User: A phenylalanine in a surface loop, close to a histidine and a proline, marks this site on HyCI, the bacterial hydrogenase 3 maturation endopeptidase. Here are the sequences.

Target: MRPLIKDLFEPVPGGVTLVITVGNGLRSDDGAGPYIAAKAAEPHPGVALLDAGDKPENVLDKAVSFKPARTIIIDAADFGGQPGDIRLLPEDAIPSNTLTTHTFPLPVVAKMIAEDTGSEIFFIGIQPKSMAFGEGLSDEVRAAADLIVQYISA

Starting minibinder: SREEEEEEEMEEIMEEIGEEETLEGKLELIIEFFMETKSRKVSWELLDLWKKLEKKLEEQEAEEQQ

Computed backbone of the complex, before any changes:
């Protein structure tokens, strides 16, 4: 049974919840992650936030140093929803066809964090409206991102 | 020993990566080895290699666009 998304951001007794946001602010709704990181200036005590941008491999050292009990990776993802839909994704629903790109795959990020720290790993996808070159979130994705900012800050 | 097995694993990985002709192909192989290895040490060495090669690929792509 999967937890409700908002419950993932509640404090873990005796532990840290690490949020890693991924995305590219130059690609329309792929900027949801960076937007969340910029807006969540005061995370709830017990929540740490890492803005990985489009190079999540670069935050791995810092991520494991938190020794998180729970890690939440947030990215724009096309899971066939409507723009702005927020969904907890299973690992196999995250795009894993990285063999044709030189982008570091999120499942490997998750594997390395889990193996080093024992952290539970959760993937949250935000359904984009557009991934075209250009800055700015669609209204639907901005609303979704703002909701997640509230969860991180509560 | 575990240390010797990890060194041998990394040596075999480096050989296969060396046989690959393109930077893109090398990066793809590294991802496969990430998913296969059960060694923390190998995983972190692969990460260091990934970062070096990805930087070279970005430089190669920038040159091709000139």
């Amino acid at each position: 049974m999967r937890p409700l998304i908002k419950d993932l951001f509640e404090p873990v007794p005796g532990g840290v919840t690490l949020v890693i946001t991924v995305g590219n602010g130059l690609r329309s709704d792929d900027g949801a992650g960076p937007y969340i990181a910029a807006k969540a200036a005061e995370p709830h005590p017990g929540v740490a936030l890492l803005d990985a941008g489009d190079k999540p491999e670069n935050v791995l050292d810092k991520a494991v140093s938190f020794k998180p009990a729970r890690t939440i990776i947030i990215d724009a993802a096309d899971f066939g929803g409507q723009p702005g839909d927020i969904r907890l994704l299973p690992e196999d629903a995250i795009p894993s066809n990285t063999l044709t790109t030189h982008t570091f795959p999120l499942p490997v990020v998750a594997k390395m964090i889990a193996e080093d720290t024992g952290s539970e790993i959760f993937f949250i996808g935000i359904q984009p409206k557009s991934m075209a070159f250009g800055e700015g979130l669609s209204d639907e994705v901005r609303a979704a991102a703002d909701l997640i900012v509230q969860y991180i800050s509560a | 020993s575990r240390e010797e097995e990890e060194e041998e694993e990394m040596e075999e990985i480096m050989e296969e990566i060396g046989e690959e002709e393109t930077l893109e192909g090398k990066l793809e192989l590294i991802i496969e080895f990430f998913m296969e290895t059960k060694s923390r040490k190998v995983s972190w060495e692969l990460l260091d290699l990934w970062k070096k090669l990805e930087k070279k690929l970005e430089e190669q792509e920038a040159e091709e666009q000139q």

How do they meet?

Expert: All structures and binding outcomes here are computed, not measured. The binder's second and third helices lie against the target's loop around Phe104 and neighbouring helices bearing Leu60, Val108 and Met112, with charged residues at the edges. Each mutant is compared with the reference, the best design so far.

User: Does E16A push affinity up or down?

Expert: Neither, by the prediction. Binder position 16, in the first helix, makes no lasting target contact as glutamate or alanine. The starting design remains the reference.

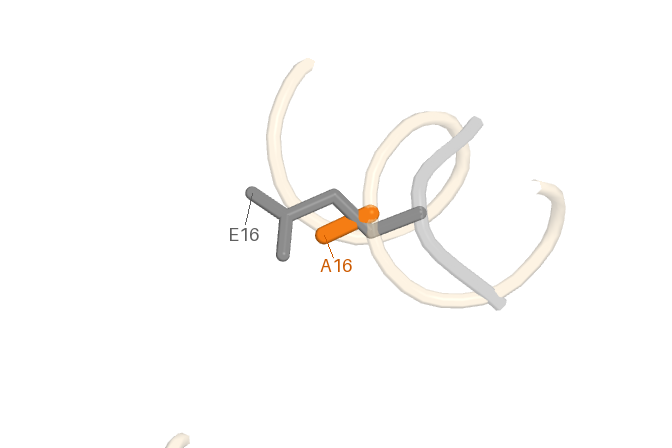
E16A, with no target residue near enough to draw; close-ups show old side chains in gray, new ones in orange and target residues in blue. Throughout, dashed lines are the polar contacts of just the one model drawn; the discussion ignores those that don't recur across predictions.

User: Could S43N with L57E boost binding?

Expert: No, the pair is predicted to reduce it. Both sit in the binder's third helix. Ser43 only grazes the target's Lys111 and Met112, whereas Asn43 hydrogen-bonds to its Glu115. But binder Leu57 rests on target His102, which the glutamate hardly reaches. Losing that nonpolar cover may outweigh the new bond, though the edits aren't separated.

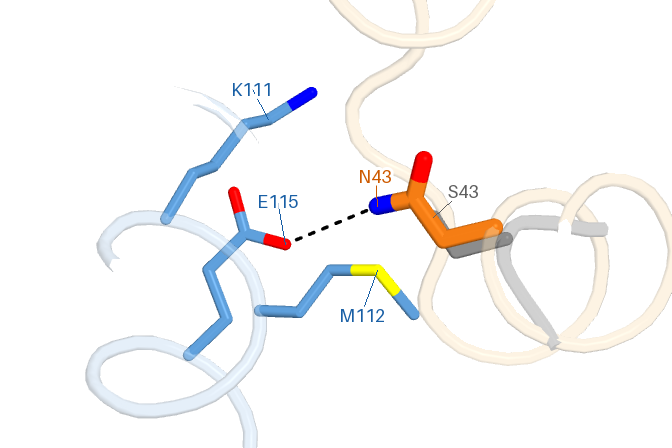
S43N with target Lys111, Met112 and Glu115.

User: Claim: the L47Y mutant binds better than the reference. Agree or disagree?

Expert: Disagree; it is predicted to bind far worse. From the third helix, binder Leu47 packs against the target's Glu57, Leu60, Phe104 and Met112. The tyrosine mutant has no reliable pose, so its contacts are unknown. Its polar hydroxyl may be hard to accommodate in this mostly greasy spot.

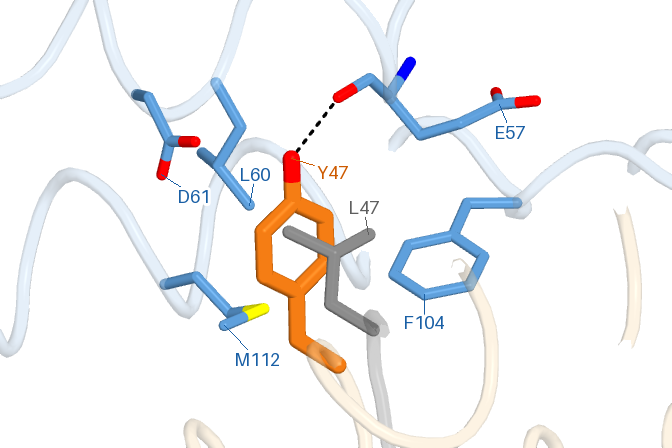
L47Y with target Glu57, Leu60, Asp61, Phe104 and Met112.

User: If I skip I31W, do I miss a better binder?

Expert: No, predicted binding falls sharply. Ile31, in the binder's second helix, sits on target Pro105. Tryptophan keeps that contact and reaches target Ser96, but binder Phe34 loses target Met112, and binder Met35 loses target Val108. The bulky ring seems to prop the helix away from the hydrophobic surface.

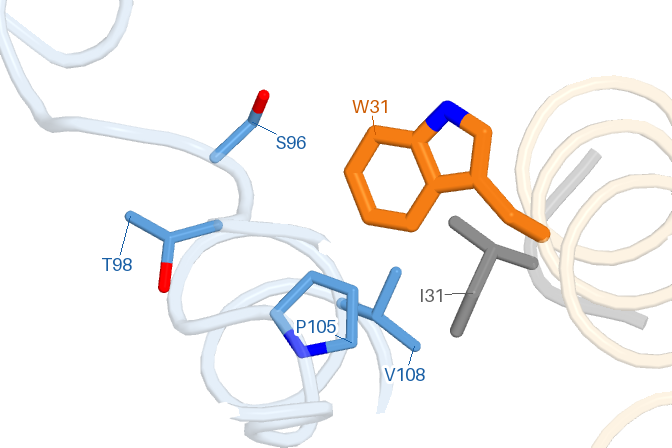
I31W with target Ser96, Thr98, Pro105 and Val108.

User: Is the W44R mutant stronger or weaker than the reference?

Expert: Much weaker, as modelled. The binder's third-helix Trp44 spreads across target Leu60, Asp61, Val64 and Met112 and hydrogen-bonds to Asp116. Arginine trades all that for a salt bridge to Asp61, and binder Leu47 slips off target Leu60. A charge pair apparently cannot replace the broad ring.

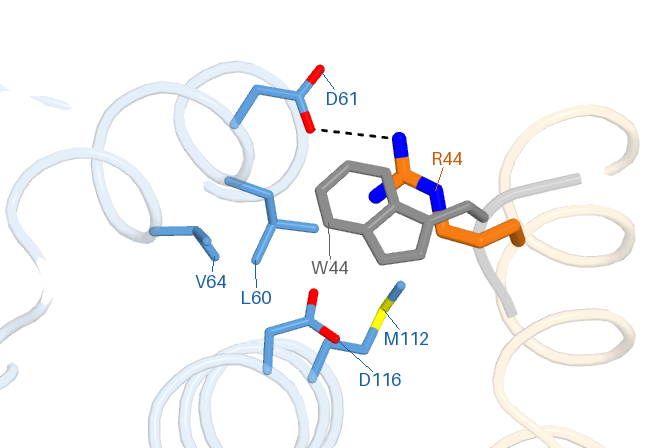
W44R with target Leu60, Asp61, Val64, Met112 and Asp116.

User: Which way does L27H with I31S move affinity?

Expert: Steeply down, in the prediction. In the binder's second helix, Leu27 and Ile31 lean on target His102 and Pro105 respectively. Histidine merely brushes the target's Thr101 and His102, and serine scarcely meets Pro105. These polar replacements probably leave the loop poorly covered, but either could be responsible.

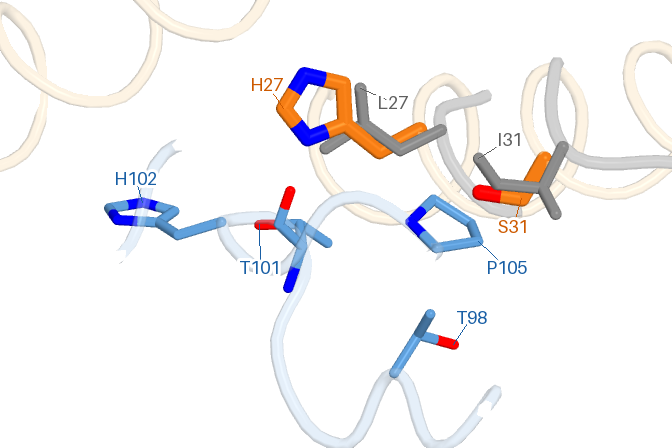
L27H and I31S with target Thr98, Thr101, His102 and Pro105.

User: Might M35Y with E54D improve binding?

Expert: Yes, predicted binding improves greatly, and this mutant becomes the reference. On the binder's second helix, Tyr35 keeps methionine's contact with target Val108 and adds Pro107; aromatic rings often pack well on proline. On the third, Asp54 retains glutamate's salt bridge to target Lys55 and now packs against and hydrogen-bonds to His102, despite lying near the target's like-charged Glu57. Binder Leu27 and Leu57 also gain target Thr101. Either edit, or both, could account for the improvement.

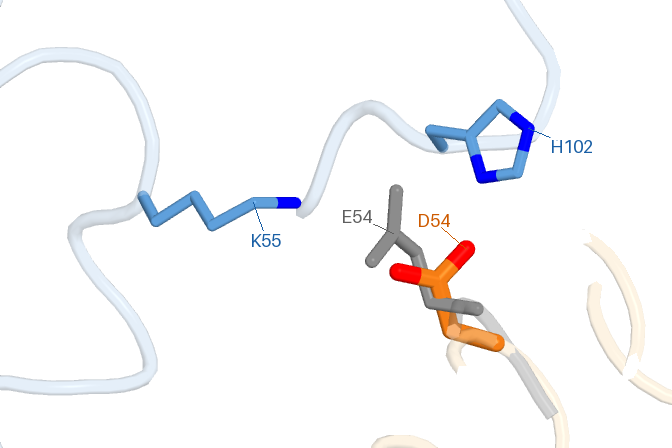
E54D with target Lys55 and His102.

User: Suppose I say E24F beats this reference. Do you agree?

Expert: I disagree; it is expected to bind worse. In the reference, Glu24 of the binder's second helix touches target Thr101. Phenylalanine contacts the target's Leu99 and Thr100 instead, while binder Leu27, Ile31 and Asp54 lose their packing on target Thr101, Phe104 and His102 respectively. The new contacts seem to come at the expense of the existing fit.

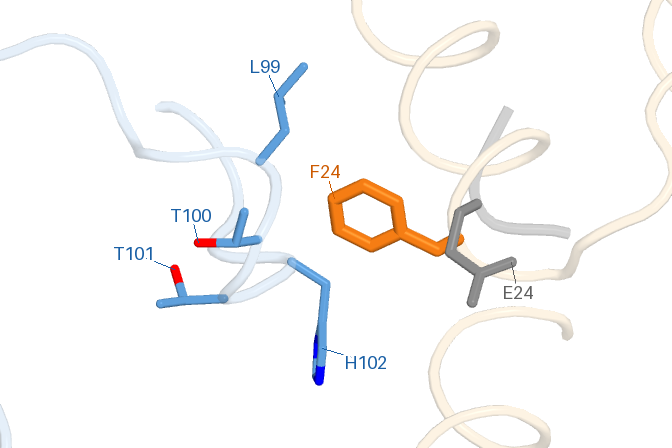
E24F with target Leu99, Thr100, Thr101 and His102.

User: Would dropping E24L mean missing a better binder?

Expert: No, its computed binding is far poorer. With leucine replacing the binder glutamate beside target Thr101, no dependable pose emerges. As with phenylalanine, a polar side chain becomes hydrophobic, which may not suit this edge of the site.

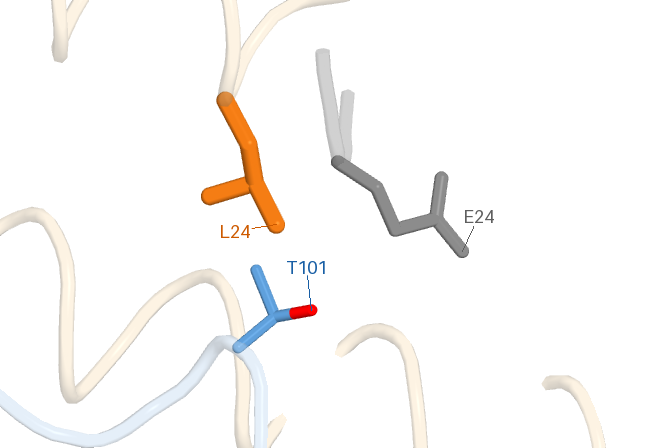
E24L laid onto the earlier design's pose, with target Thr101.

User: Is the L57S mutant a stronger or weaker binder?

Expert: Weaker, according to the prediction. The binder's third-helix Leu57 covers target Thr101 and His102, while serine keeps no steady contact. Binder Asp54 also loses its hydrogen bond and packing with His102. Leucine plausibly helps hold that histidine where the aspartate can reach it.

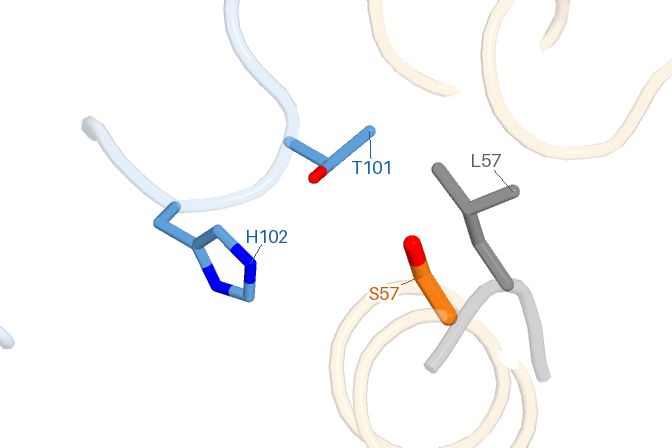
L57S with target Thr101 and His102.

User: Does L27F with I31D raise or lower affinity?

Expert: It lowers predicted affinity a great deal. Along the binder's second helix, position 27 shifts from target Thr101 to His102, and binder Asp54 loses its hold on that histidine. Binder Ile31 packs on target Phe104 and Pro105, whereas aspartate only skims Pro105 and Val108. A charge facing this nonpolar patch is a likely cost, though the phenylalanine may contribute.

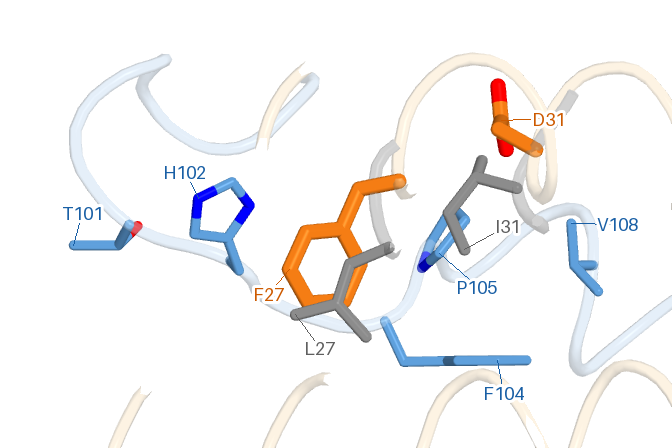
L27F and I31D with target Thr101, His102, Phe104, Pro105 and Val108.

User: Could E24M strengthen binding?

Expert: No, it is predicted to weaken it greatly. Binder Glu24's contact with target Thr101 gives way to a complex with no trustworthy pose. Even a flexible hydrophobic side chain fares badly, suggesting that glutamate's charge or polarity matters, although its modest contact doesn't explain so large a loss.

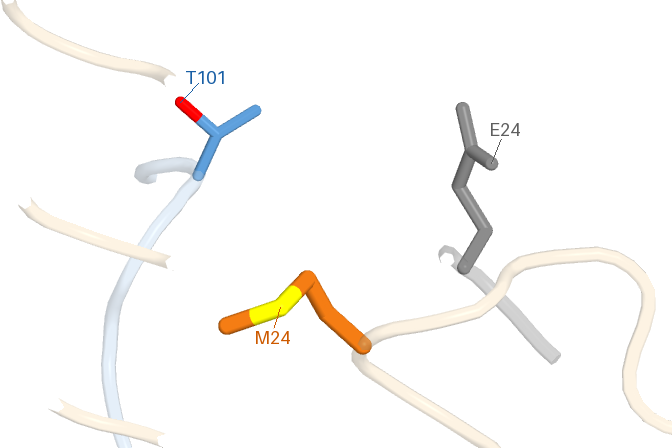
E24M with target Thr101.

User: Claim: Y35M with W50L makes a better binder. Agree?

Expert: Disagree; modelled binding is far worse. Binder Tyr35 lies on target Pro107 and Val108, and Trp50, in the binder's third helix, spans target Glu57, His102, Thr103 and Phe104. The mutant cannot be placed with confidence. Since the starting design docks with Met35, losing the large tryptophan ring is the likelier cause, but it isn't tested alone.

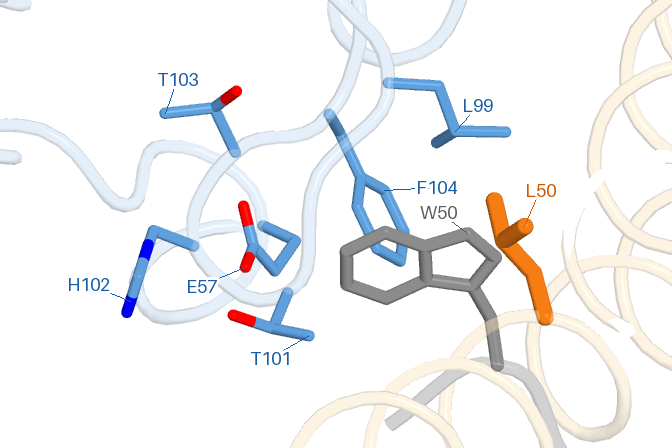
W50L with target Glu57, Leu99, Thr101, His102, Thr103 and Phe104.

User: I'm tempted to leave out W44Y. Would I lose a better binder?

Expert: No, predicted binding declines steeply. Tyrosine preserves binder Trp44's packing on target Met112 and Asp116, and the hydrogen bond to Asp116, but gives up Leu60, Asp61 and Val64. Binder Leu47 again loses target Leu60. Together with arginine, this suggests that tryptophan's breadth matters more than its hydrogen bond.

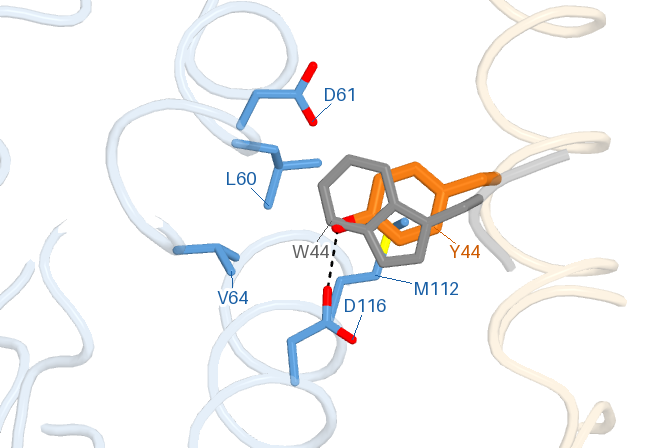
W44Y with target Leu60, Asp61, Val64, Met112 and Asp116.

User: Is the F34L mutant stronger or weaker than the reference?

Expert: Stronger, as predicted, so it becomes the reference. In the binder's second helix, Leu34 keeps phenylalanine's packing on target Phe104 and Val108 and the backbone hydrogen bond to Lys111. It loses target Met112, and binder Trp44 stops packing on target Asp116. These losses don't explain the gain; perhaps the smaller side chain fits with less strain.

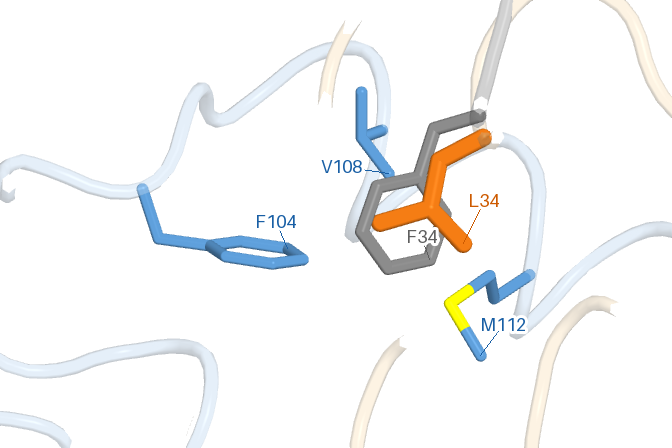
F34L with target Phe104, Val108 and Met112.

User: Does L34A with L47F send affinity up or down?

Expert: Neither; computed binding is about level, and the reference stands. Binder Ala34 keeps the backbone bond to target Lys111 but loses Phe104 and Val108. Binder Phe47 retains leucine's contacts with target Leu60, Phe104 and Met112 and adds Glu57. One residue's growth may offset the other's shrinkage. It also fits the idea that tyrosine's hydroxyl is the trouble at 47, though the surrounding residues differ.

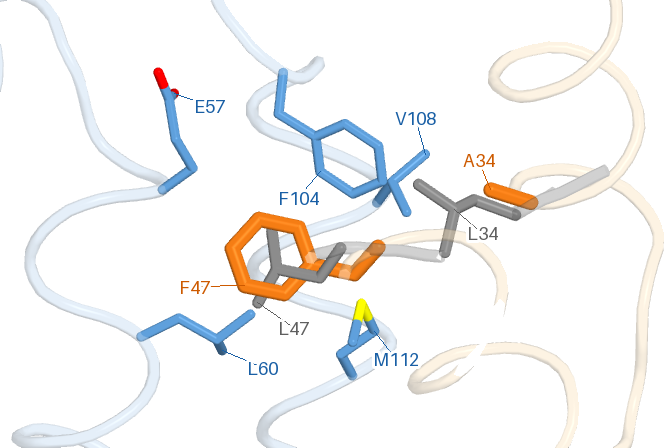
L34A and L47F with target Glu57, Leu60, Phe104, Val108 and Met112.

User: Which design is best overall?

Expert: The one carrying F34L, M35Y and E54D. It has a confidently modelled interface and is predicted to bind far better than the start.

Final sequence: SREEEEEEEMEEIMEEIGEEETLEGKLELIIEFLYETKSRKVSWELLDLWKKLDKKLEEQEAEEQQ

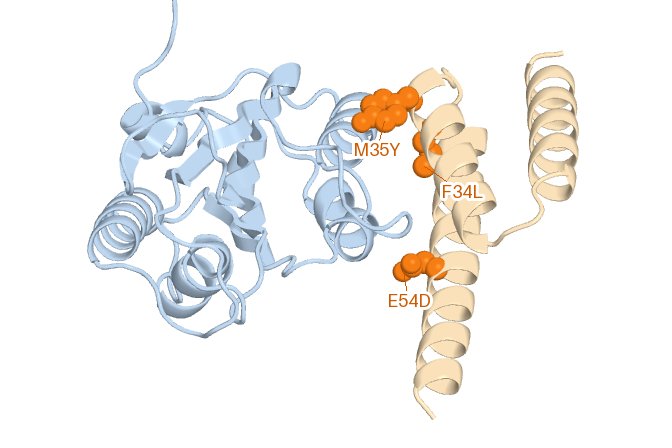
The final complex, with the target pale blue, the binder pale orange and side chains that differ from the start as orange spheres.

User: What does this target want from a binder?

Expert: The predictions favor close nonpolar cover of the target's Phe104, Pro105, Leu60, Val108 and Met112. On the binder, that means tryptophan at 44 and probably 50, isoleucine at 31, leucine over phenylalanine at 34, and leucine at 47, where phenylalanine is tolerated alongside Ala34. Tyr35 and Asp54 are favored as a pair, reaching target Pro107 and His102, with binder Leu57 also covering that histidine.

Around this core, the best design keeps salt bridges from binder Arg40 to target Asp116 and from binder Asp54 and Glu58 to target Lys55, plus backbone hydrogen bonds from binder Leu34 and Thr37 to target Lys111. Binder Glu24 and Leu27 are best retained, though 27 changes only together with 31.

The predictions argue against hydrophobic replacements at binder position 24, tryptophan at 31, arginine or tyrosine at 44, tyrosine at 47 and serine at 57. Polar side chains at 31 and glutamate at 57 also look unfavorable, on the evidence of paired edits.